# Antibody edits against a transcobalamin-like domain

The antibody Fv covers a surface of exposed aromatic and aliphatic side chains, spread over strands and loops of the transcobalamin-like C-terminal domain-containing protein from Candidatus Zambryskibacteria. All structures and changes in binding described here are computed, and none is measured.

Target: MKYYRIGLLVLVALGLFIYTNRTIPIEKNINQEVVQAGATSLTIENLYTGKTVLISENETVLEMLEKLDLEDPQVRLSTKEYSGLGVLVESINGKKNGTDSKYWQYKVNDIMPQIGADKYKLKNGDRVEWYFDQSLF

Starting Fv: VH: EVQLVESGGGLVQPGGSLRLSCAASGFFLSGPIVHWVRQAPGKGLEWVGAIDTGTGKTNYADSVKGRFTISADTSKNTAYLQMNSLRAEDTAVYYCARSSFVIGGGLMVYWGQGTLVTVSS VL: DIQMTQSPSSLSASVGDRVTITCRASQVIRDTLAWYQQKPGKAPKLLIYAASYLFSGVPSRFSGSGSGTDFTLTISSLQPEDFATYYCQQYYSVPYTFGQGTKVEIK

Backbone model:
Amino acid sequence: MKYYRIGLLVLVALGLFIYTNRTIPIEKNINQEVVQAGATSLTIENLYTGKTVLISENETVLEMLEKLDLEDPQVRLSTKEYSGLGVLVESINGKKNGTDSKYWQYKVNDIMPQIGADKYKLKNGDRVEWYFDQSLF
Amino acid sequence: EVQLVESGGGLVQPGGSLRLSCAASGFFLSGPIVHWVRQAPGKGLEWVGAIDTGTGKTNYADSVKGRFTISADTSKNTAYLQMNSLRAEDTAVYYCARSSFVIGGGLMVYWGQGTLVTVSS
Amino acid sequence: DIQMTQSPSSLSASVGDRVTITCRASQVIRDTLAWYQQKPGKAPKLLIYAASYLFSGVPSRFSGSGSGTDFTLTISSLQPEDFATYYCQQYYSVPYTFGQGTKVEIK
């Protein structure tokens, strides 16, 4: 008899826990990925200066470029995947890595991330700058 | 598949010279930093120096500065370590390693198998 | 020059154990910290970059944490193939420097 009443209380508590948590995390994440709008400021050397770009939740720096590439023929994005490291941006606007010993690099909020653009998740208010320069050494 | 192969190691007397080669195959699209790293028998890793193959800029550890020279021939996809005025403490396995521009130039992503340099009378 | 100090210098552990290795930089290096695994007679292999990012093909039992000066490599459940020497490396500025290594041995 004791175990039956304890078992019932556990089932009721579990049911309430599942009910109260069943929709908020999942639907919120799904809805925010599909409909979430945030804004970034994007600068690309010789192409954009402080362009406002609307972003989805968890959108990466690379996904933002890919989206713009579909919309603006001047972007002319080219990428290459490096196994284990992620995706390298090879060219933007007809400038290809290696030209004059310069390479595409990016900063977010004035800091050069130590991860590929395909891994950097944007937040509302981020300032993204793409520039074509020699590697820092 | 990226491969780096060092060569040119061997036995040399103190005060002698040796040139190591690091040949790369299987890629390349960026102008990454090529590093030389050595490991004395039973010891840890020591960075020797590096070259930016795009600009030709070099940097060296103080322990080898003035004695070692790093160069690259991009047409042969090969970097070199010229070692002069060799000393017993230069005895080590020498590795070449390459960075990638996806991540900073000081990160050593691809490593060769190493070549042994023994400096002994 | 930035000095990297690893702790412990060696440890003995059994298969299945949780292993933690620490690395301290003599000055702030933000997240420019890598971890390498080296087995006897072999070249080092990259495990972790940017302090916490797993290199492709590295098992998920490996993880890295830390920022600034204090960093940790964790192996959540040690496997037979994980017995090796582990090195941290800063790539914040030249000269690039390694910790002295941590040898992980079978108990």

HC and LC mark the antibody's heavy and light chains, each numbered sequentially. Residues without a chain label belong to the target.

## 1. HC F101I

HC F101, in CDR-H3, rests against L88 and Y103. The edit is predicted to stabilize the complex and becomes the running best. Isoleucine keeps the Y103 contact, while HC I103 gains one with I115. A smaller hydrophobic side chain may let the loop settle more comfortably.

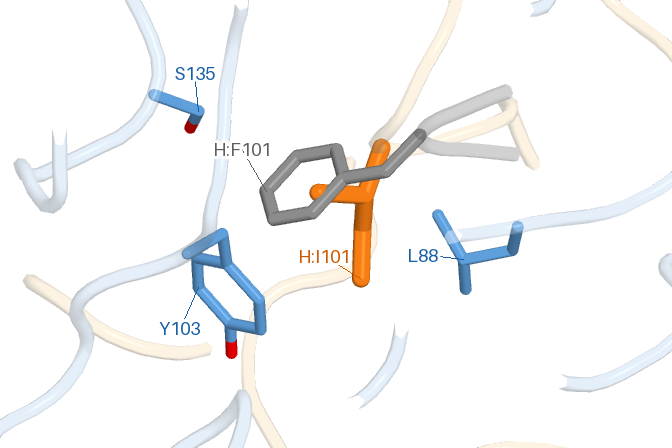
HC F101I near L88, Y103 and S135, with the old side chain gray, the new one orange and target residues blue. The close-ups each come from a single predicted structure, whose polar contacts are dashed; a bond that most other predictions lack is treated as absent in the text.

## 2. HC L29S + HC S30D

In CDR-H1, HC L29 has no lasting target contact, and HC S30 only brushes G98 and Y103. This mutant is far superior by the score, and both edits are kept. HC D30 forms a salt bridge with K80, lies against Y82 and makes a backbone hydrogen bond to it. HC S29 merely grazes Y103. The charge pair probably outweighs repulsion from nearby E90, though neither edit is tested alone.

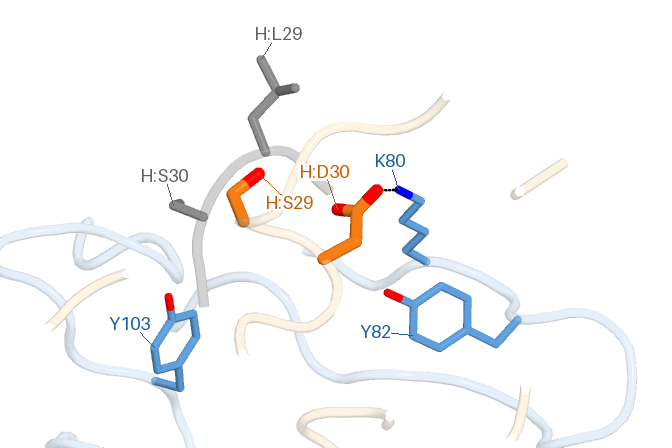
HC S30D and HC L29S near K80, Y82 and Y103, with the old binder overlaid on the new pose.

## 3. HC I101F + LC R30V

HC I101 now contacts L88 and Y103, while LC R30 in CDR-L1 skims I111, M112 and Q114. The pair is predicted to destabilize the complex and is dropped. Phenylalanine touches the same two residues, LC V30 makes no steady contact, and LC D31 leaves Q114. This agrees with the earlier preference for isoleucine, but losing arginine's reach may also matter.

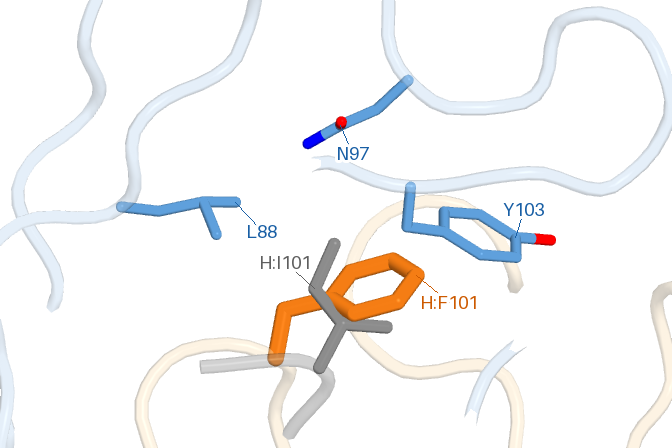
HC I101F beside L88, N97 and Y103.

## 4. HC G104S + LC V94N

HC G104 in CDR-H3 lightly touches Q114, as LC V94 in CDR-L3 does F137. Superior by the score, this mutant becomes the running best. LC N94 and HC N59 both hydrogen-bond to the F137 backbone, and HC I33 gains contact with S135. HC S104 only brushes M112 and Q114, so polar bonding to the target's last residue is the likelier explanation.

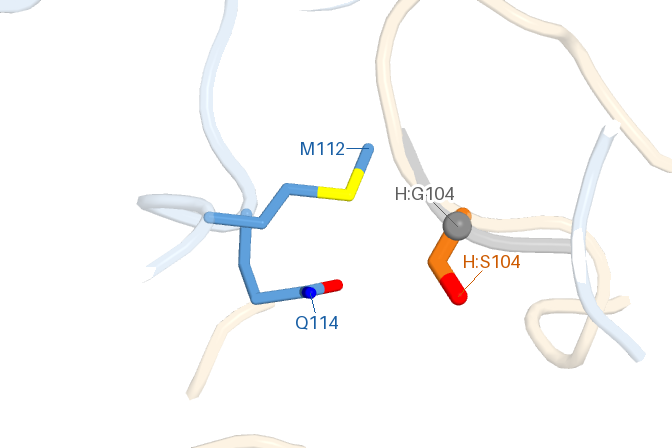
HC G104S beside M112 and Q114.

## 5. HC I33M + HC I103V

HC I33 in CDR-H1 sits against S135 and F137, and HC I103 in CDR-H3 against L85. The mutant is inferior by the score and is set aside. HC M33 retains only F137, and HC V103 trades L85 for Q114. HC D52 loses its F137 contact and HC N59 its hydrogen bond. Either edit could be loosening the hydrophobic fit.

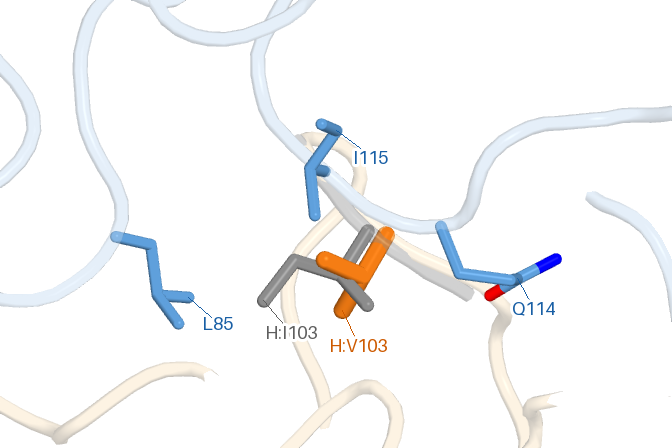
HC I103V among L85, Q114 and I115.

## 6. LC T32N

LC T32 in CDR-L1 lies against Q114. The edit leaves predicted stability about the same and is not adopted. Asparagine keeps that contact, and LC R30 gains one with I111. Threonine's particular shape seems dispensable.

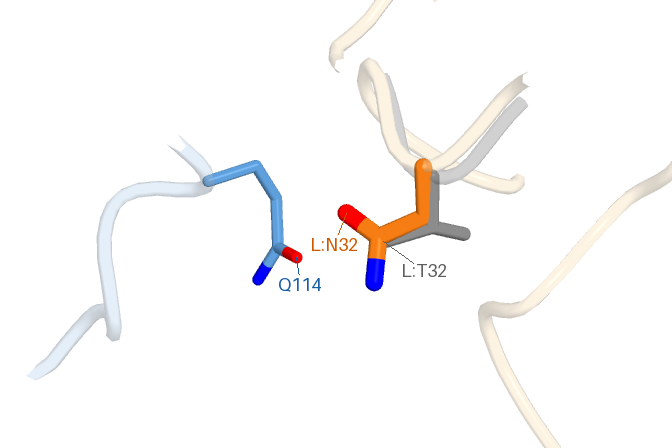
LC T32N beside Q114.

## 7. HC I33V + LC T32G

HC I33 contacts S135 and F137, and LC T32 contacts Q114. Shrinking both is predicted to destabilize the complex, so the running best stands. HC V33 no longer reaches S135, and LC G32 hardly meets Q114. Lost packing at either site could account for the result.

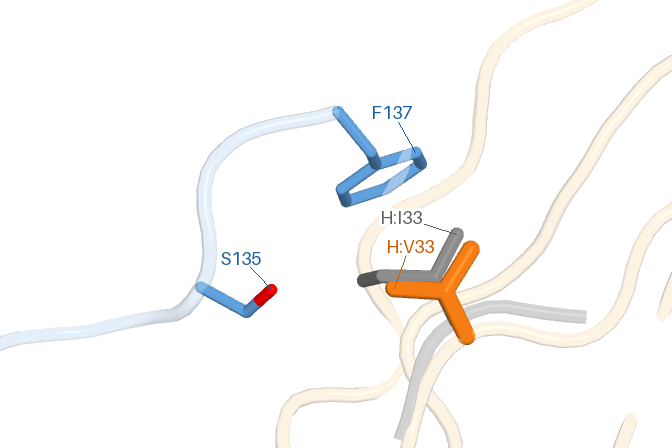
HC I33V beside S135 and F137.

## 8. LC A50K

LC A50 in CDR-L2 sits against Q114. The lysine mutant is inferior by the score and is discarded. LC K50 touches Q114 and I115 and hydrogen-bonds to the P113 backbone, while HC S104 bonds to Q114. However, HC I101 loses L88, HC V102 loses Y82, and HC G105 loses its backbone bond with L136. The long side chain appears to gain local contacts by displacing CDR-H3.

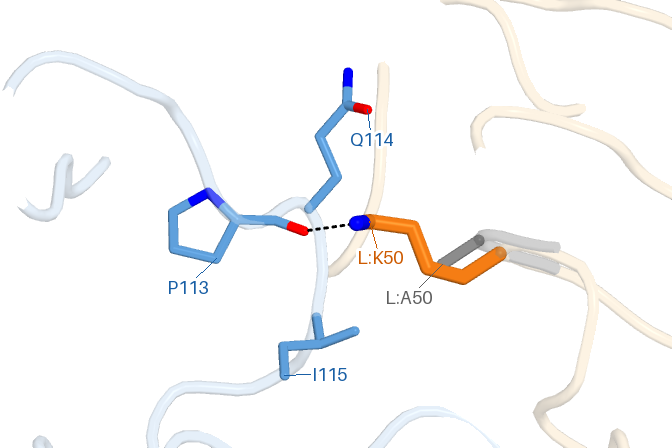
LC A50K beside P113, Q114 and I115.

## 9. HC T53P + LC T32V

HC T53 in CDR-H2 has no steady target contact, while LC T32 rests on Q114. Together the edits are predicted to stabilize the complex, and both enter the running best. Valine preserves the Q114 contact, and HC S104 gains a hydrogen bond to that glutamine. Proline stays off the target but may stiffen its loop. Their contributions cannot be separated.

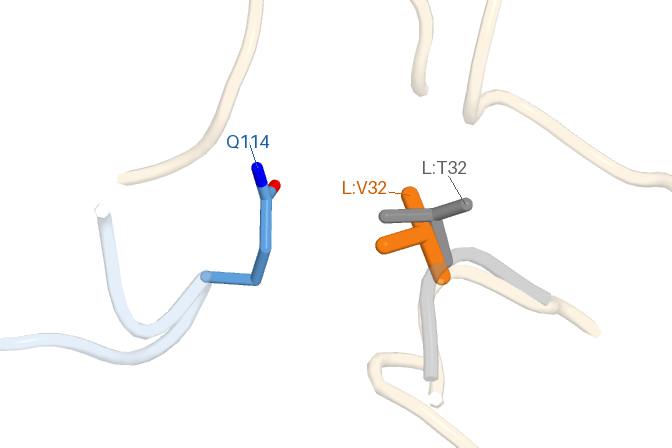
LC T32V beside Q114.

## 10. HC I33D + HC V109I

HC I33 lies against S135 and F137, and HC V109 in CDR-H3 against L85. This mutant is far inferior by the score and is dropped. HC D33 hydrogen-bonds to S135 and still touches F137, HC I109 keeps L85, and HC N59 loses its bond to F137. Placing a charge against the aromatic ring is a plausible cost, though crowding at L85 remains possible.

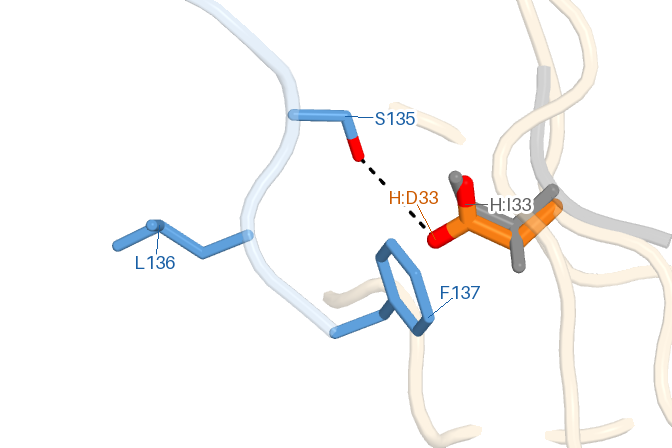
HC I33D near S135, L136 and F137.

## 11. HC I33Y + LC A50Q

HC I33 touches S135 and F137, and LC A50 touches Q114. The pair is predicted to destabilize the complex greatly and is not kept. HC Y33 adds hydrogen bonds to S135 and L136, and LC Q50 bonds to the P113 backbone and reaches I115. Yet HC D52 leaves F137, HC N59 loses its bond there, and HC G105 loses its bond to L136. The added bulk probably disturbs the existing fit, echoing LC A50K.

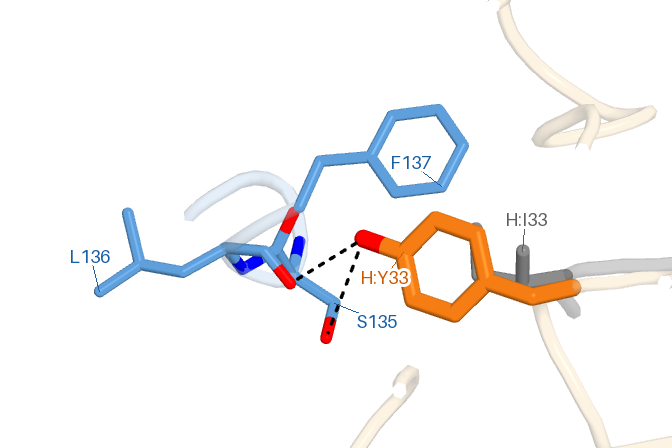
HC I33Y near S135, L136 and F137.

## 12. HC G31N

HC G31 in CDR-H1 just grazes Y82. The mutant is about level by the score, so glycine stays. Asparagine hydrogen-bonds to Y82, and HC D30 gains contact with L88. The new bond may only repay the cost of shedding water.

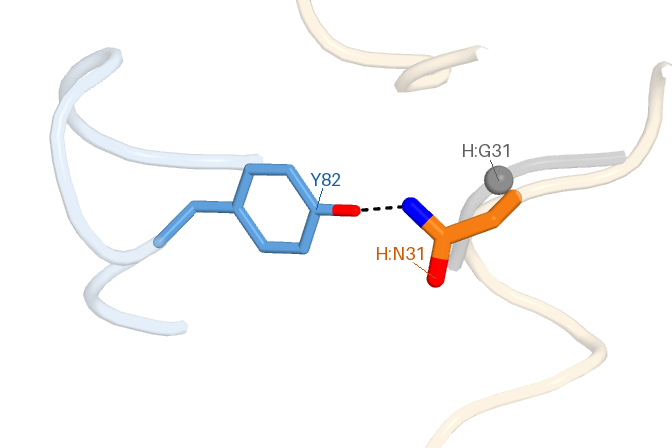
HC G31N beside Y82.

## 13. HC A50Y + HC D52E

HC A50 and HC D52, both in CDR-H2, flank F137. Enlarging them is predicted to destabilize the complex severely, and the running best is unchanged. HC Y50 still contacts F137, but HC E52 only brushes S135. HC N59 loses both its packing and its hydrogen bond at F137, and HC S104 its bond to Q114. The space around F137 seems too tight for this pair.

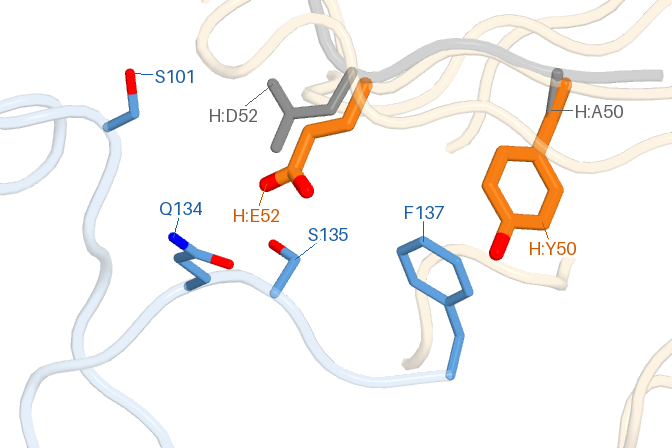
HC D52E and HC A50Y near S101, Q134, S135 and F137.

## 14. HC P32V + HC S100Y

HC P32 in CDR-H1 rests on Y103, and HC S100 in CDR-H3 on Y82. Predicted stability is essentially unchanged, and neither edit is retained. HC Y100 spans Y82 and L85, while HC V32 leaves the target. Among other shifts, HC I103 gains L88 as HC I101 loses it, HC D30 loses packing on Y82, and HC V102 leaves L85. Gains and losses appear to cancel.

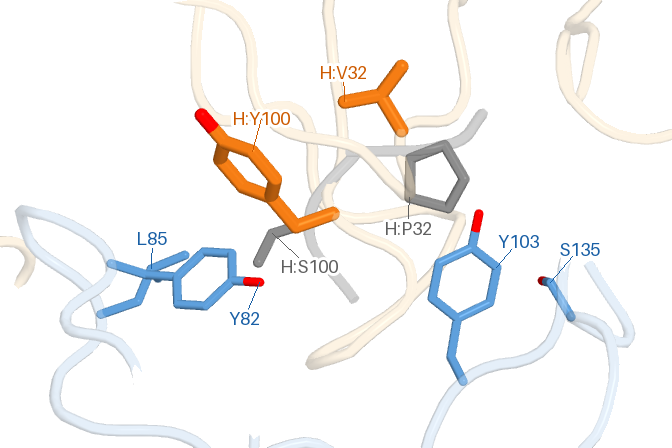
HC S100Y and HC P32V near Y82, L85, Y103 and S135.

## 15. HC S29M + HC S100N

HC S29 skims Y103, and HC S100 contacts Y82. The mutant is inferior by the score and is set aside. HC M29 finds no steady partner, and HC N100 exchanges Y82 for L85. HC I101 loses L88 and HC S104 its bond to Q114, suggesting a less well seated CDR-H3.

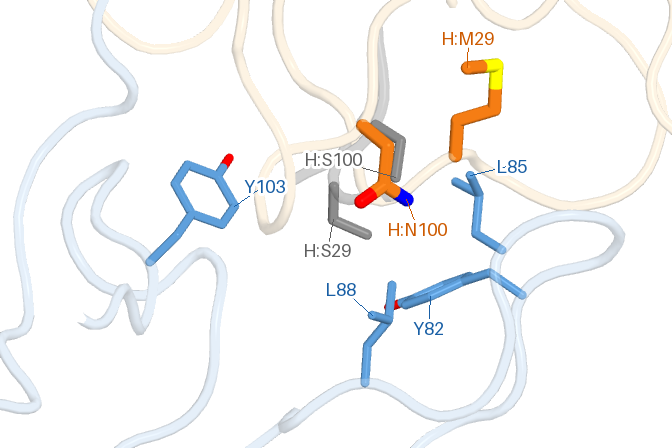
HC S100N and HC S29M near Y82, L85, L88 and Y103.

## What the predictions favor

Mutant 9 is the overall best, far superior to the start by the score, with a confidently predicted interface. It carries HC L29S + S30D + T53P + F101I + G104S and LC T32V + V94N.

Final Fv: VH: EVQLVESGGGLVQPGGSLRLSCAASGFFSDGPIVHWVRQAPGKGLEWVGAIDPGTGKTNYADSVKGRFTISADTSKNTAYLQMNSLRAEDTAVYYCARSSIVISGGLMVYWGQGTLVTVSS VL: DIQMTQSPSSLSASVGDRVTITCRASQVIRDVLAWYQQKPGKAPKLLIYAASYLFSGVPSRFSGSGSGTDFTLTISSLQPEDFATYYCQQYYSNPYTFGQGTKVEIK

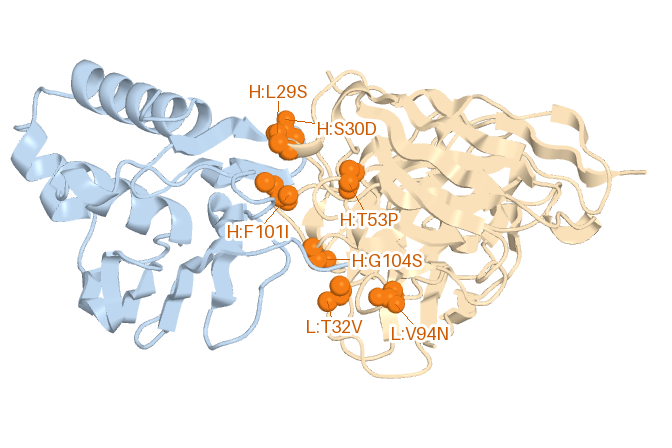
The final complex, with the target pale blue, the binder pale orange and side chains changed from the start as orange spheres.

The predictions favor aliphatic side chains at HC 101–103 and HC 109 against the patch formed by Y82, L85, L88 and Y103. At its edge, aspartate at HC 30 complements K80. Q114 suits compact neighbors: valine at LC 32, alanine at LC 50 and a hydrogen-bonding serine at HC 104. Nearby, LC Y53 covers I115 and K119.

F137 is best served by HC I33 and small HC A50 against its side chain, with asparagines at HC 59 and LC 94 bonding to its backbone. Every mutant replacing HC I33 fares worse, although each carries a second edit. The predictions argue against bulk at LC 50 or around F137, and against new hydrogen bonds that come at the expense of CDR-H3 packing or the existing bonds to L136 and F137.